# Shaping a minibinder against uroporphyrin-III C-methyltransferase

The starting design is a 63-residue minibinder that lays two helices against a largely loop-built surface of uroporphyrin-III C-methyltransferase.

Target sequence: MFKLKRIYEEPEEEDGYRVLVDRLWPRGVSKERANLDGWIKDIAPSNELRKWYNHELDKWPEFKTRYLNELNEKKDLLKQLKTMAKSHEKVTLLYSAKDEDHNNAVVLGELLNQPTKTVKTSISRIHGS

Starting binder: QRREELERLLEALEEFLEYWSDEIFKQFKEGGKSGDKKAEKISFKLLDAIYDLYDDLLEELSQ

Predicted structure:
Amino acid sequence: MFKLKRIYEEPEEEDGYRVLVDRLWPRGVSKERANLDGWIKDIAPSNELRKWYNHELDKWPEFKTRYLNELNEKKDLLKQLKTMAKSHEKVTLLYSAKDEDHNNAVVLGELLNQPTKTVKTSISRIHGS
Amino acid sequence: QRREELERLLEALEEFLEYWSDEIFKQFKEGGKSGDKKAEKISFKLLDAIYDLYDDLLEELSQ
Repeated sequence: MFKLKRIYEEPEEEDGYRVLVDRLWPRGVSKERANLDGWIKDIAPSNELRKWYNHELDKWPEFKTRYLNELNEKKDLLKQLKTMAKSHEKVTLLYSAKDEDHNNAVVLGELLNQPTKTVKTSISRIHGS
Repeated sequence: QRREELERLLEALEEFLEYWSDEIFKQFKEGGKSGDKKAEKISFKLLDAIYDLYDDLLEELSQ
């Protein structure tokens, strides 16, 4: 199971394995304060997609679709994260965006927490809905 | 024209953010044990300065 947390929130023991999933290092955060166990920057949205989205909420549905398409080409990185979750009881995906509901980590977390047999274009989630 | 020049500067600052994030990533990957903690600290300070300029420029362009 993957949890989400803003990197600016205080690290807690219950975070478990802390992994940054943004492409850019967050402003104003020292290495010590980040307290990262991992950084998988290449799983983040492409620079093109990040710049196009530019935190514009009306673009959120298309951002999700485009980011999921990019993630379909990053299966090795997705497997790396899933292996971390098997090796550590808790994995927390860290992100810097202010909008906690409409950011890359939300899309990534939803993908990682769905059953492995779920089709990406499915109408509804089979497991848990 | 002036607006287009500022937009090009914004793109250049984004490239610097990417570049220095990559440099920090290399240091993180090496465990920060390369023996030059002063250079590491300068890298973080430089990144923060670029973020500040980027935000100032964004605000200027939004007016």

Helix 1 runs past target L24, W39 and K51, while helix 2 follows the target loop from W25 to K31. Hydrophobic side chains meet the tryptophans, and acidic ones pair with the surrounding lysines and arginines.

All structures and binding outcomes here are predictions, with no measurement behind them. Each mutant is built on the current lead, initially the starting design, and compared with it. Substitutions always refer to the binder.

## Helix 1 and the target's basic patch

The first mutant combines E18A, G32N and E40L. E18 touches target L24, hydrogen-bonds to N47 and pairs with R50 and K51; G32 grazes target K31, with which E40 forms a salt bridge. The mutant comes out behind in the prediction. The binder shifts pose, bringing A18 to target W25 and K31, perhaps because acidic anchors are lost on both helices.

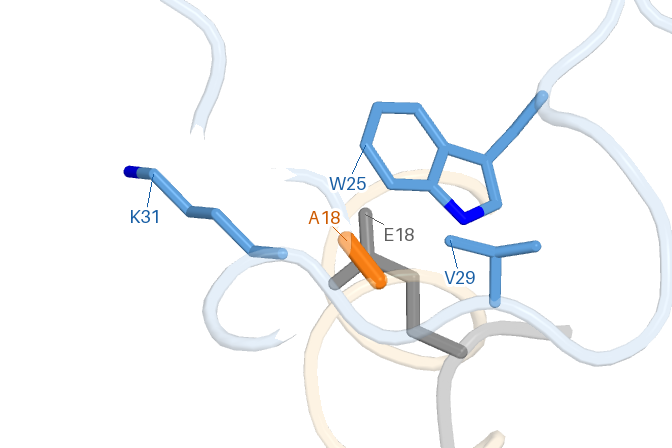
E18A with target W25, V29 and K31, the old binder overlaid on the new pose (old side chain gray, new orange, target blue). Each close-up shows one of several predicted models, with close polar atoms joined by dashes; the text goes by what most predictions agree on, which may be fewer bonds.

Next, E18K reverses that glutamate's charge, I24E alters a contact with target W25 and W39, and Q27I changes a marginal neighbor of target K31. A weaker binder is expected. The pose again moves, with K18 reaching target W25, K31 and W39. Lysine probably suits the original basic patch poorly, as glutamate does the tryptophans.

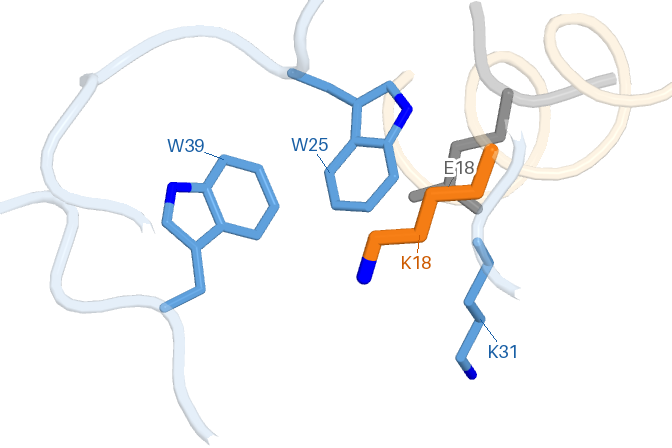
E18K with target W25, K31 and W39, the old binder overlaid on the new pose.

E18N and G32Y accompany S21K, which replaces a serine touching target L24 and hydrogen-bonding to the W25 backbone. By the model, binding is far less likely. No reliable placement emerges; lysine may be too long for the serine's niche.

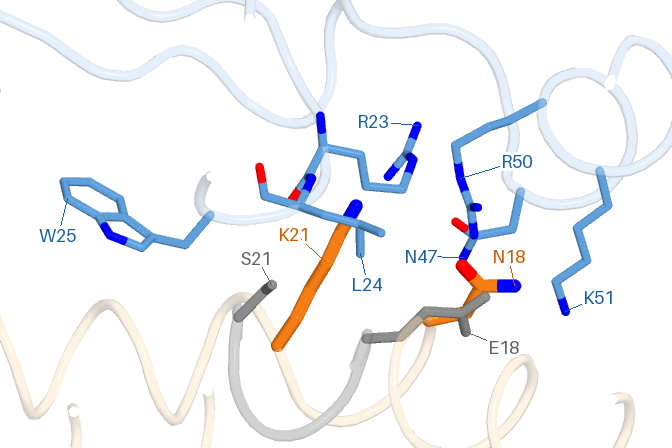
E18N and S21K, overlaid on the earlier pose, near target L24, W25, N47, R50 and K51.

E14D and E40D shorten the glutamates paired with target K51 and K31, respectively. This mutant is superior by the score and becomes the current lead. D14 pairs with target R50 and touches K51, which gains binder E11 as a partner. D40 loses its bridge, and E18 leaves target L24 and R50. The rearranged charge pairing may explain the gain.

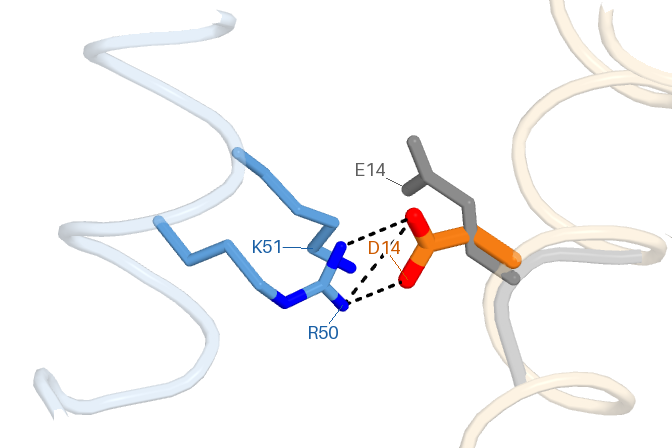
E14D with target R50 and K51.

## Around the target's tryptophans

I24M changes the contact with target W25 and W39, and F44H replaces a ring lying against target W25 and S30. The prediction puts this pair behind. M24 adds target K31, while H44 retains only W25. Polar histidine may cover that tryptophan less well.

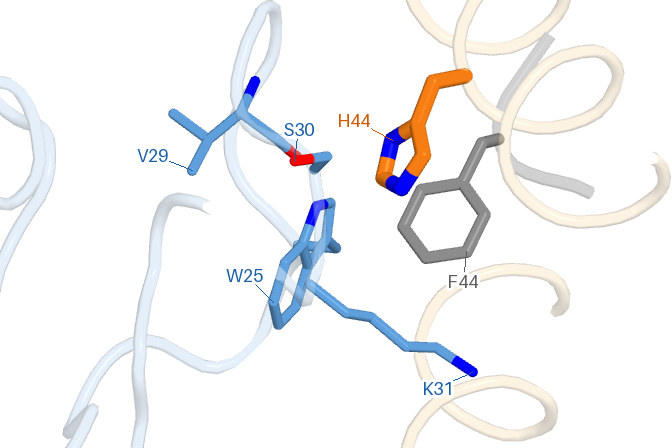
F44H with target W25, V29, S30 and K31.

I24M returns with Q1N, away from the interface, and F25H, at a ring touching target W39 and K41. The mutant is expected to bind more strongly, and all three substitutions enter the current lead. H25 keeps both neighbors and adds a hydrogen bond to the target's W39 backbone, a plausible benefit. M24 touches target K31 and W39, W20 reaches target W25, S21 reaches W39, and D40 pairs with K31.

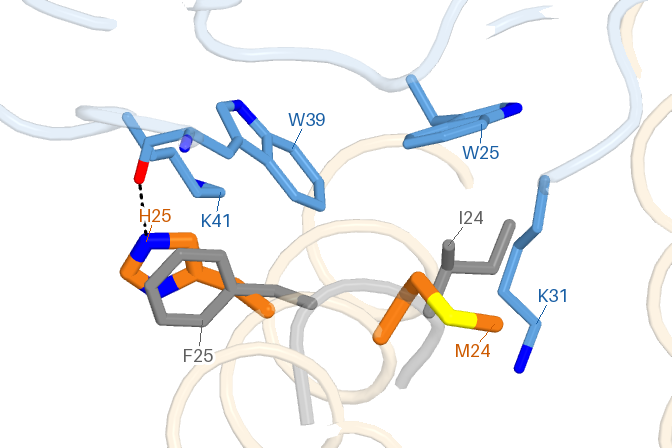
F25H and I24M with target W25, K31, W39 and K41.

## Both helices along the target loop

D14E lengthens the acid now bridging target R50 and K51, L47Y enlarges a contact with target W25, and D48L removes a hydrogen bond to the target's G28 backbone. The result is far inferior by the score. E14 keeps its bridges, Y47 bonds to the target's W25 backbone, and L48 touches R27. Losing the G28 bond, or crowding W25, may be responsible.

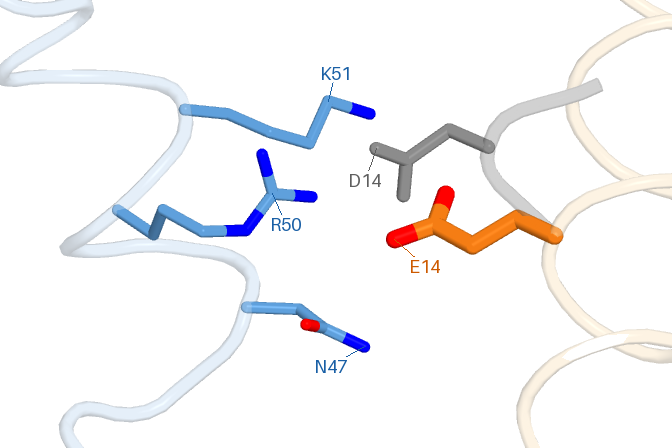
D14E with target N47, R50 and K51.

L17M alters a contact with target L24, D48Q the bond to G28, and D52A a salt bridge to R27. Binding becomes less likely, by the model. M17 and Q48 preserve the old interactions, while A52 makes no lasting contact, so the missing charge is the likelier cost.

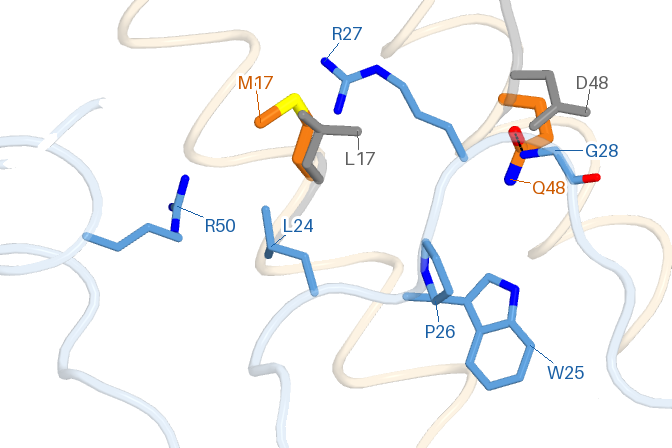
D48Q and L17M with target L24, R27 and G28.

L17W and D52N revisit those contacts with target L24 and R27, alongside F28I, where the ring rests on target L36, G38 and W39. A much weaker binder is predicted. W17 gains a bond to the target's W25 backbone, but I28 leaves L36 and G38, and N52 leaves R27. These losses plausibly outweigh the gain.

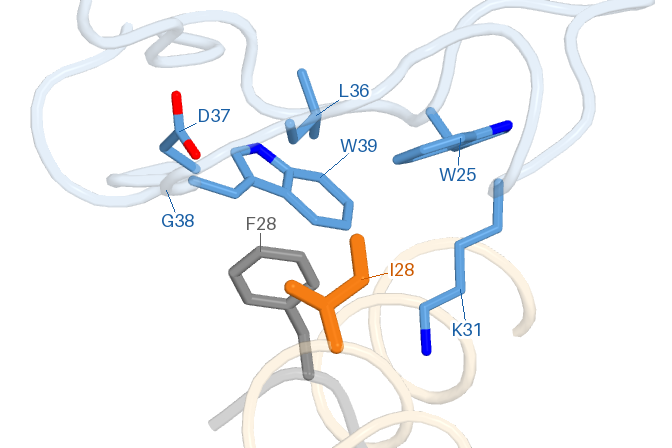
F28I with target W25, K31, L36, G38 and W39.

D14E, L17I and E18W change the residues facing target R50 and K51, L24, and N47, respectively. The mutant falls far behind in the prediction. E14 bridges only target K51, I17 keeps L24, and W18 spreads over R23, L24 and N47 without the hydrogen bond. Its bulk may unsettle helix 1, whose W20 loses target W25.

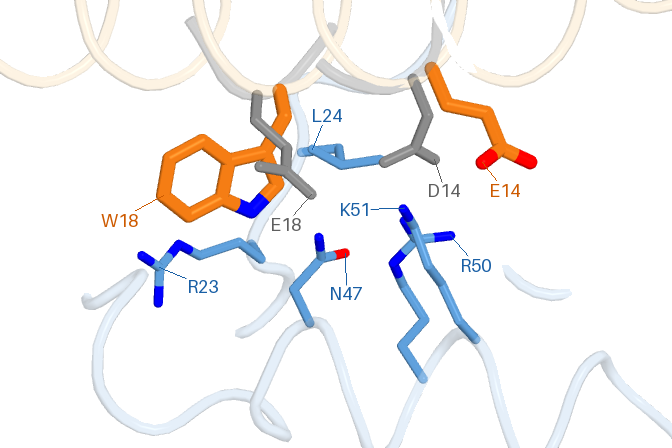
E18W and D14E with target R23, L24, N47, R50 and K51.

D22L removes a salt bridge to target K41, and Y51F takes the hydroxyl from a tyrosine that bonds to the target's W25 backbone and lies against R27. This pair is inferior by the score. L22 hardly reaches target K41; F51 stays against R27 and adds L24 but loses the W25 bond, a likely cost.

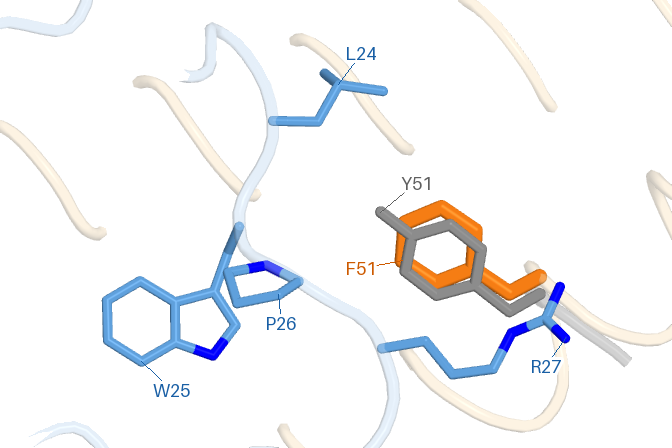
Y51F with target L24, W25 and R27.

S21E replaces the serine nestled among target L24, W25 and W39, Q27S a slight contact with K31, and F44A the ring now touching W25 and K31. The model finds binding much less likely and gives no dependable pose. Crowding at position 21 and a gap at 44 could both contribute.

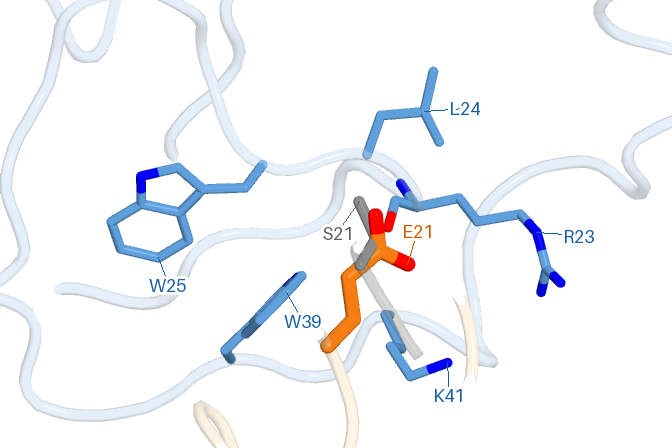
S21E with target L24, W25 and W39.

## Helix 2 and its aromatic contacts

F44Y, D48Q and Y51F modify contacts with target W25 and K31, G28, and W25 and R27, respectively. Predicted binding is much weaker. Q48 keeps its bond, but Y44 trades target K31 for V29 and S30, F51 loses the W25 bond, and L47 leaves W25. Helix 2 seems to grip the loop less well.

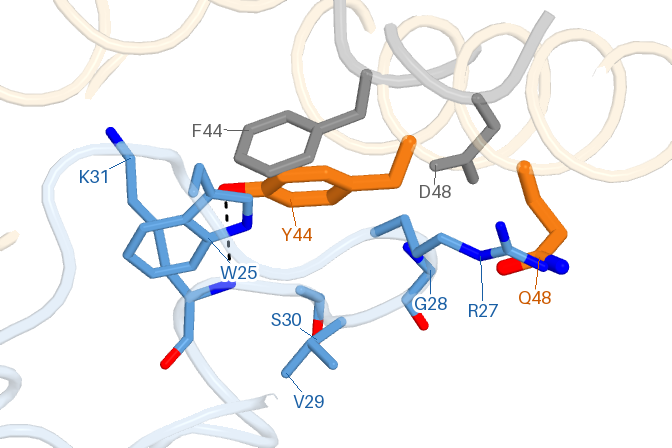
F44Y and D48Q with target W25, G28, V29, S30 and K31.

F44H and D52A together alter the ring on target W25 and K31 and the bridge to R27. They come out far behind in the prediction. H44 touches target W25 and S30, and A52 only brushes R27, suggesting a looser hold on both sides of the loop.

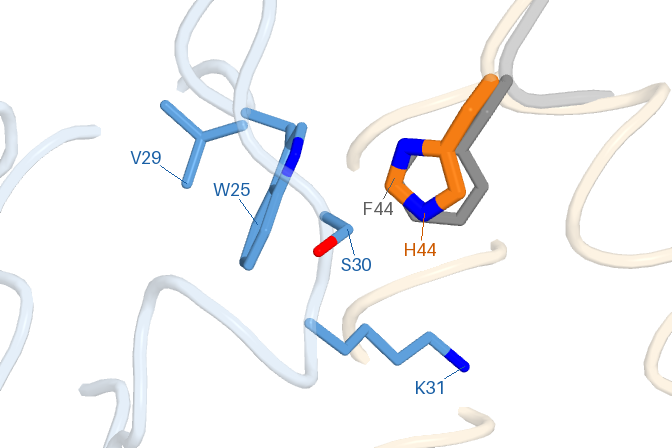
F44H with target W25, V29, S30 and K31.

Q27R and F44Y, both near target K31, join Y51R, at the tyrosine holding W25 and R27. By the score, this mutant is far inferior. Y44 keeps its neighbors and R51 retains the hydrogen bonds, but its positive charge sits close to target R27 and may be repelled. L17 and S21 also lose target L24.

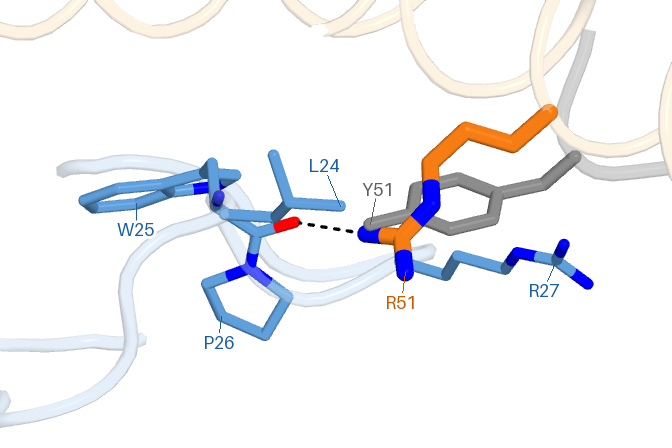
Y51R with target L24, W25 and R27.

## The flanks of the interface

M24W enlarges a contact with target K31 and W39, F28H changes the ring on L36, G38 and W39, and G32W adds bulk beside K31. Much weaker binding is expected. Both new tryptophans touch target K31, but H28 leaves L36 and only skims G38 and W39, probably weakening this hydrophobic anchor.

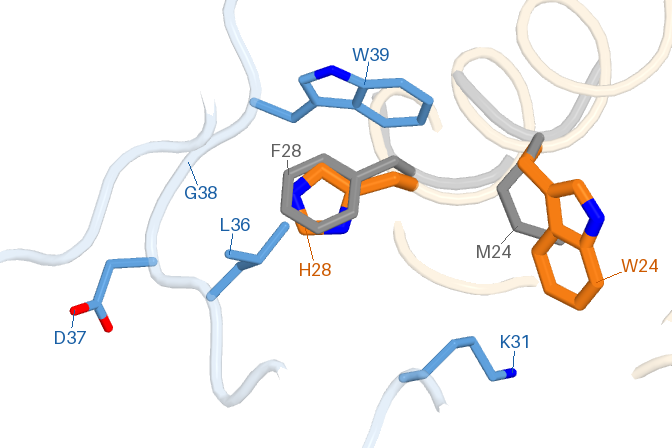
M24W and F28H with target K31, L36, G38 and W39.

E18V and D22S remove a hydrogen bond to target N47 and the bridge to K41, while I50V changes a residue without steady target contact. The mutant comes out ahead in the prediction and becomes the current lead. V18 rests against target L24, and S22 scarcely meets K41. Compact valine may suit the leucine, with D14 already serving the basic patch, though no substitution is tested alone.

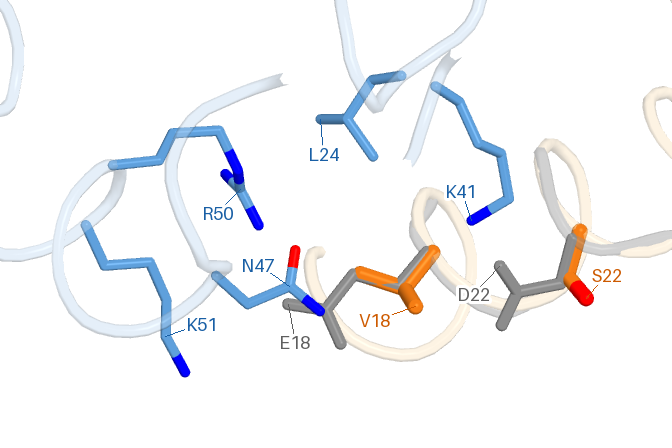
E18V and D22S with target L24, K41, N47, R50 and K51.

F28Y, F44L and Y51F change the rings on target L36, G38 and W39, on W25 and K31, and on W25 and R27. Binding is far less likely, by the model. Y28 trades target G38 for W25, L44 touches only S30, and F51 loses its W25 bond. Helix 2's poorer hold on that tryptophan probably contributes.

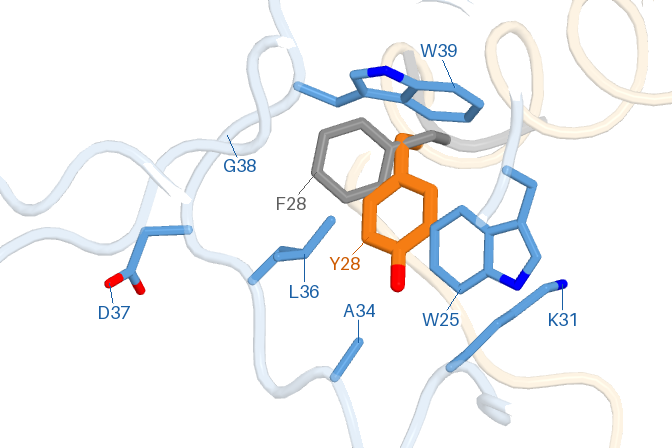
F28Y with target W25, L36, G38 and W39.

E11K reverses the charge paired with target K51, L47E puts an acid at a contact with W25, and Y51A removes the ring holding W25 and R27. A far weaker binder is predicted. No convincing pose forms, consistent with charge repulsion and lost hydrophobic contact.

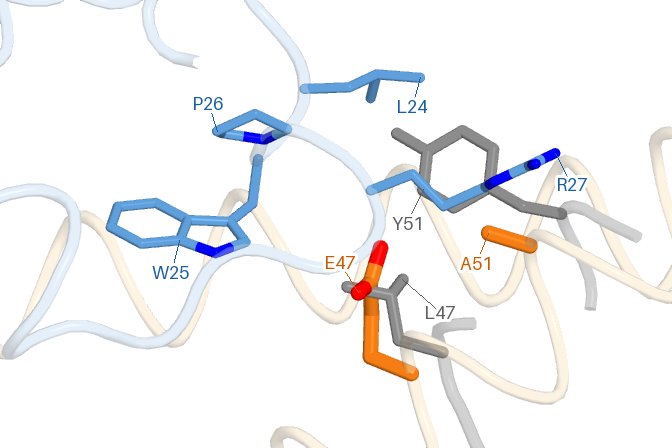
Y51A and L47E with target L24, W25 and R27.

## The assembled interface

The best design carries Q1N, E14D, E18V, D22S, I24M, F25H, E40D and I50V. It is far superior to the start by the score, with a confidently modelled interface.

Final binder: NRREELERLLEALDEFLVYWSSEMHKQFKEGGKSGDKKADKISFKLLDAVYDLYDDLLEELSQ

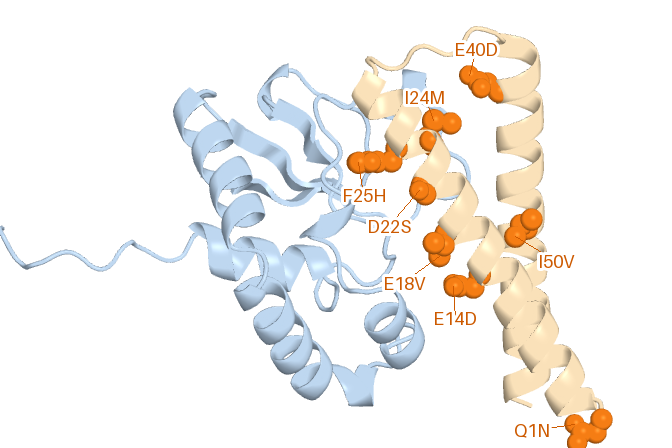
The final complex, with the target pale blue, the binder pale orange and side chains that differ from the start as orange spheres.

Because substitutions come in groups, single-position preferences remain inferences. The predictions favor a hydrophobic center: binder L17 and V18 on target L24, binder W20, F44 and L47 around target W25, and binder M24 and F28 on target W39. They also favor hydrogen bonds to the target backbone from small S21, H25, D48 and Y51.

At the rim, they favor acids: binder E11 and D14 facing target R50 and K51, D40 facing K31, and D52 and D55 facing R27. The acids at 18 and 22 appear dispensable in the right combination. The changes to avoid, by these predictions, are long charged side chains at 21, replacement of F28, F44 or Y51, loss of the charge at 52, acids against the tryptophans, and positive charges beside the target's basic residues.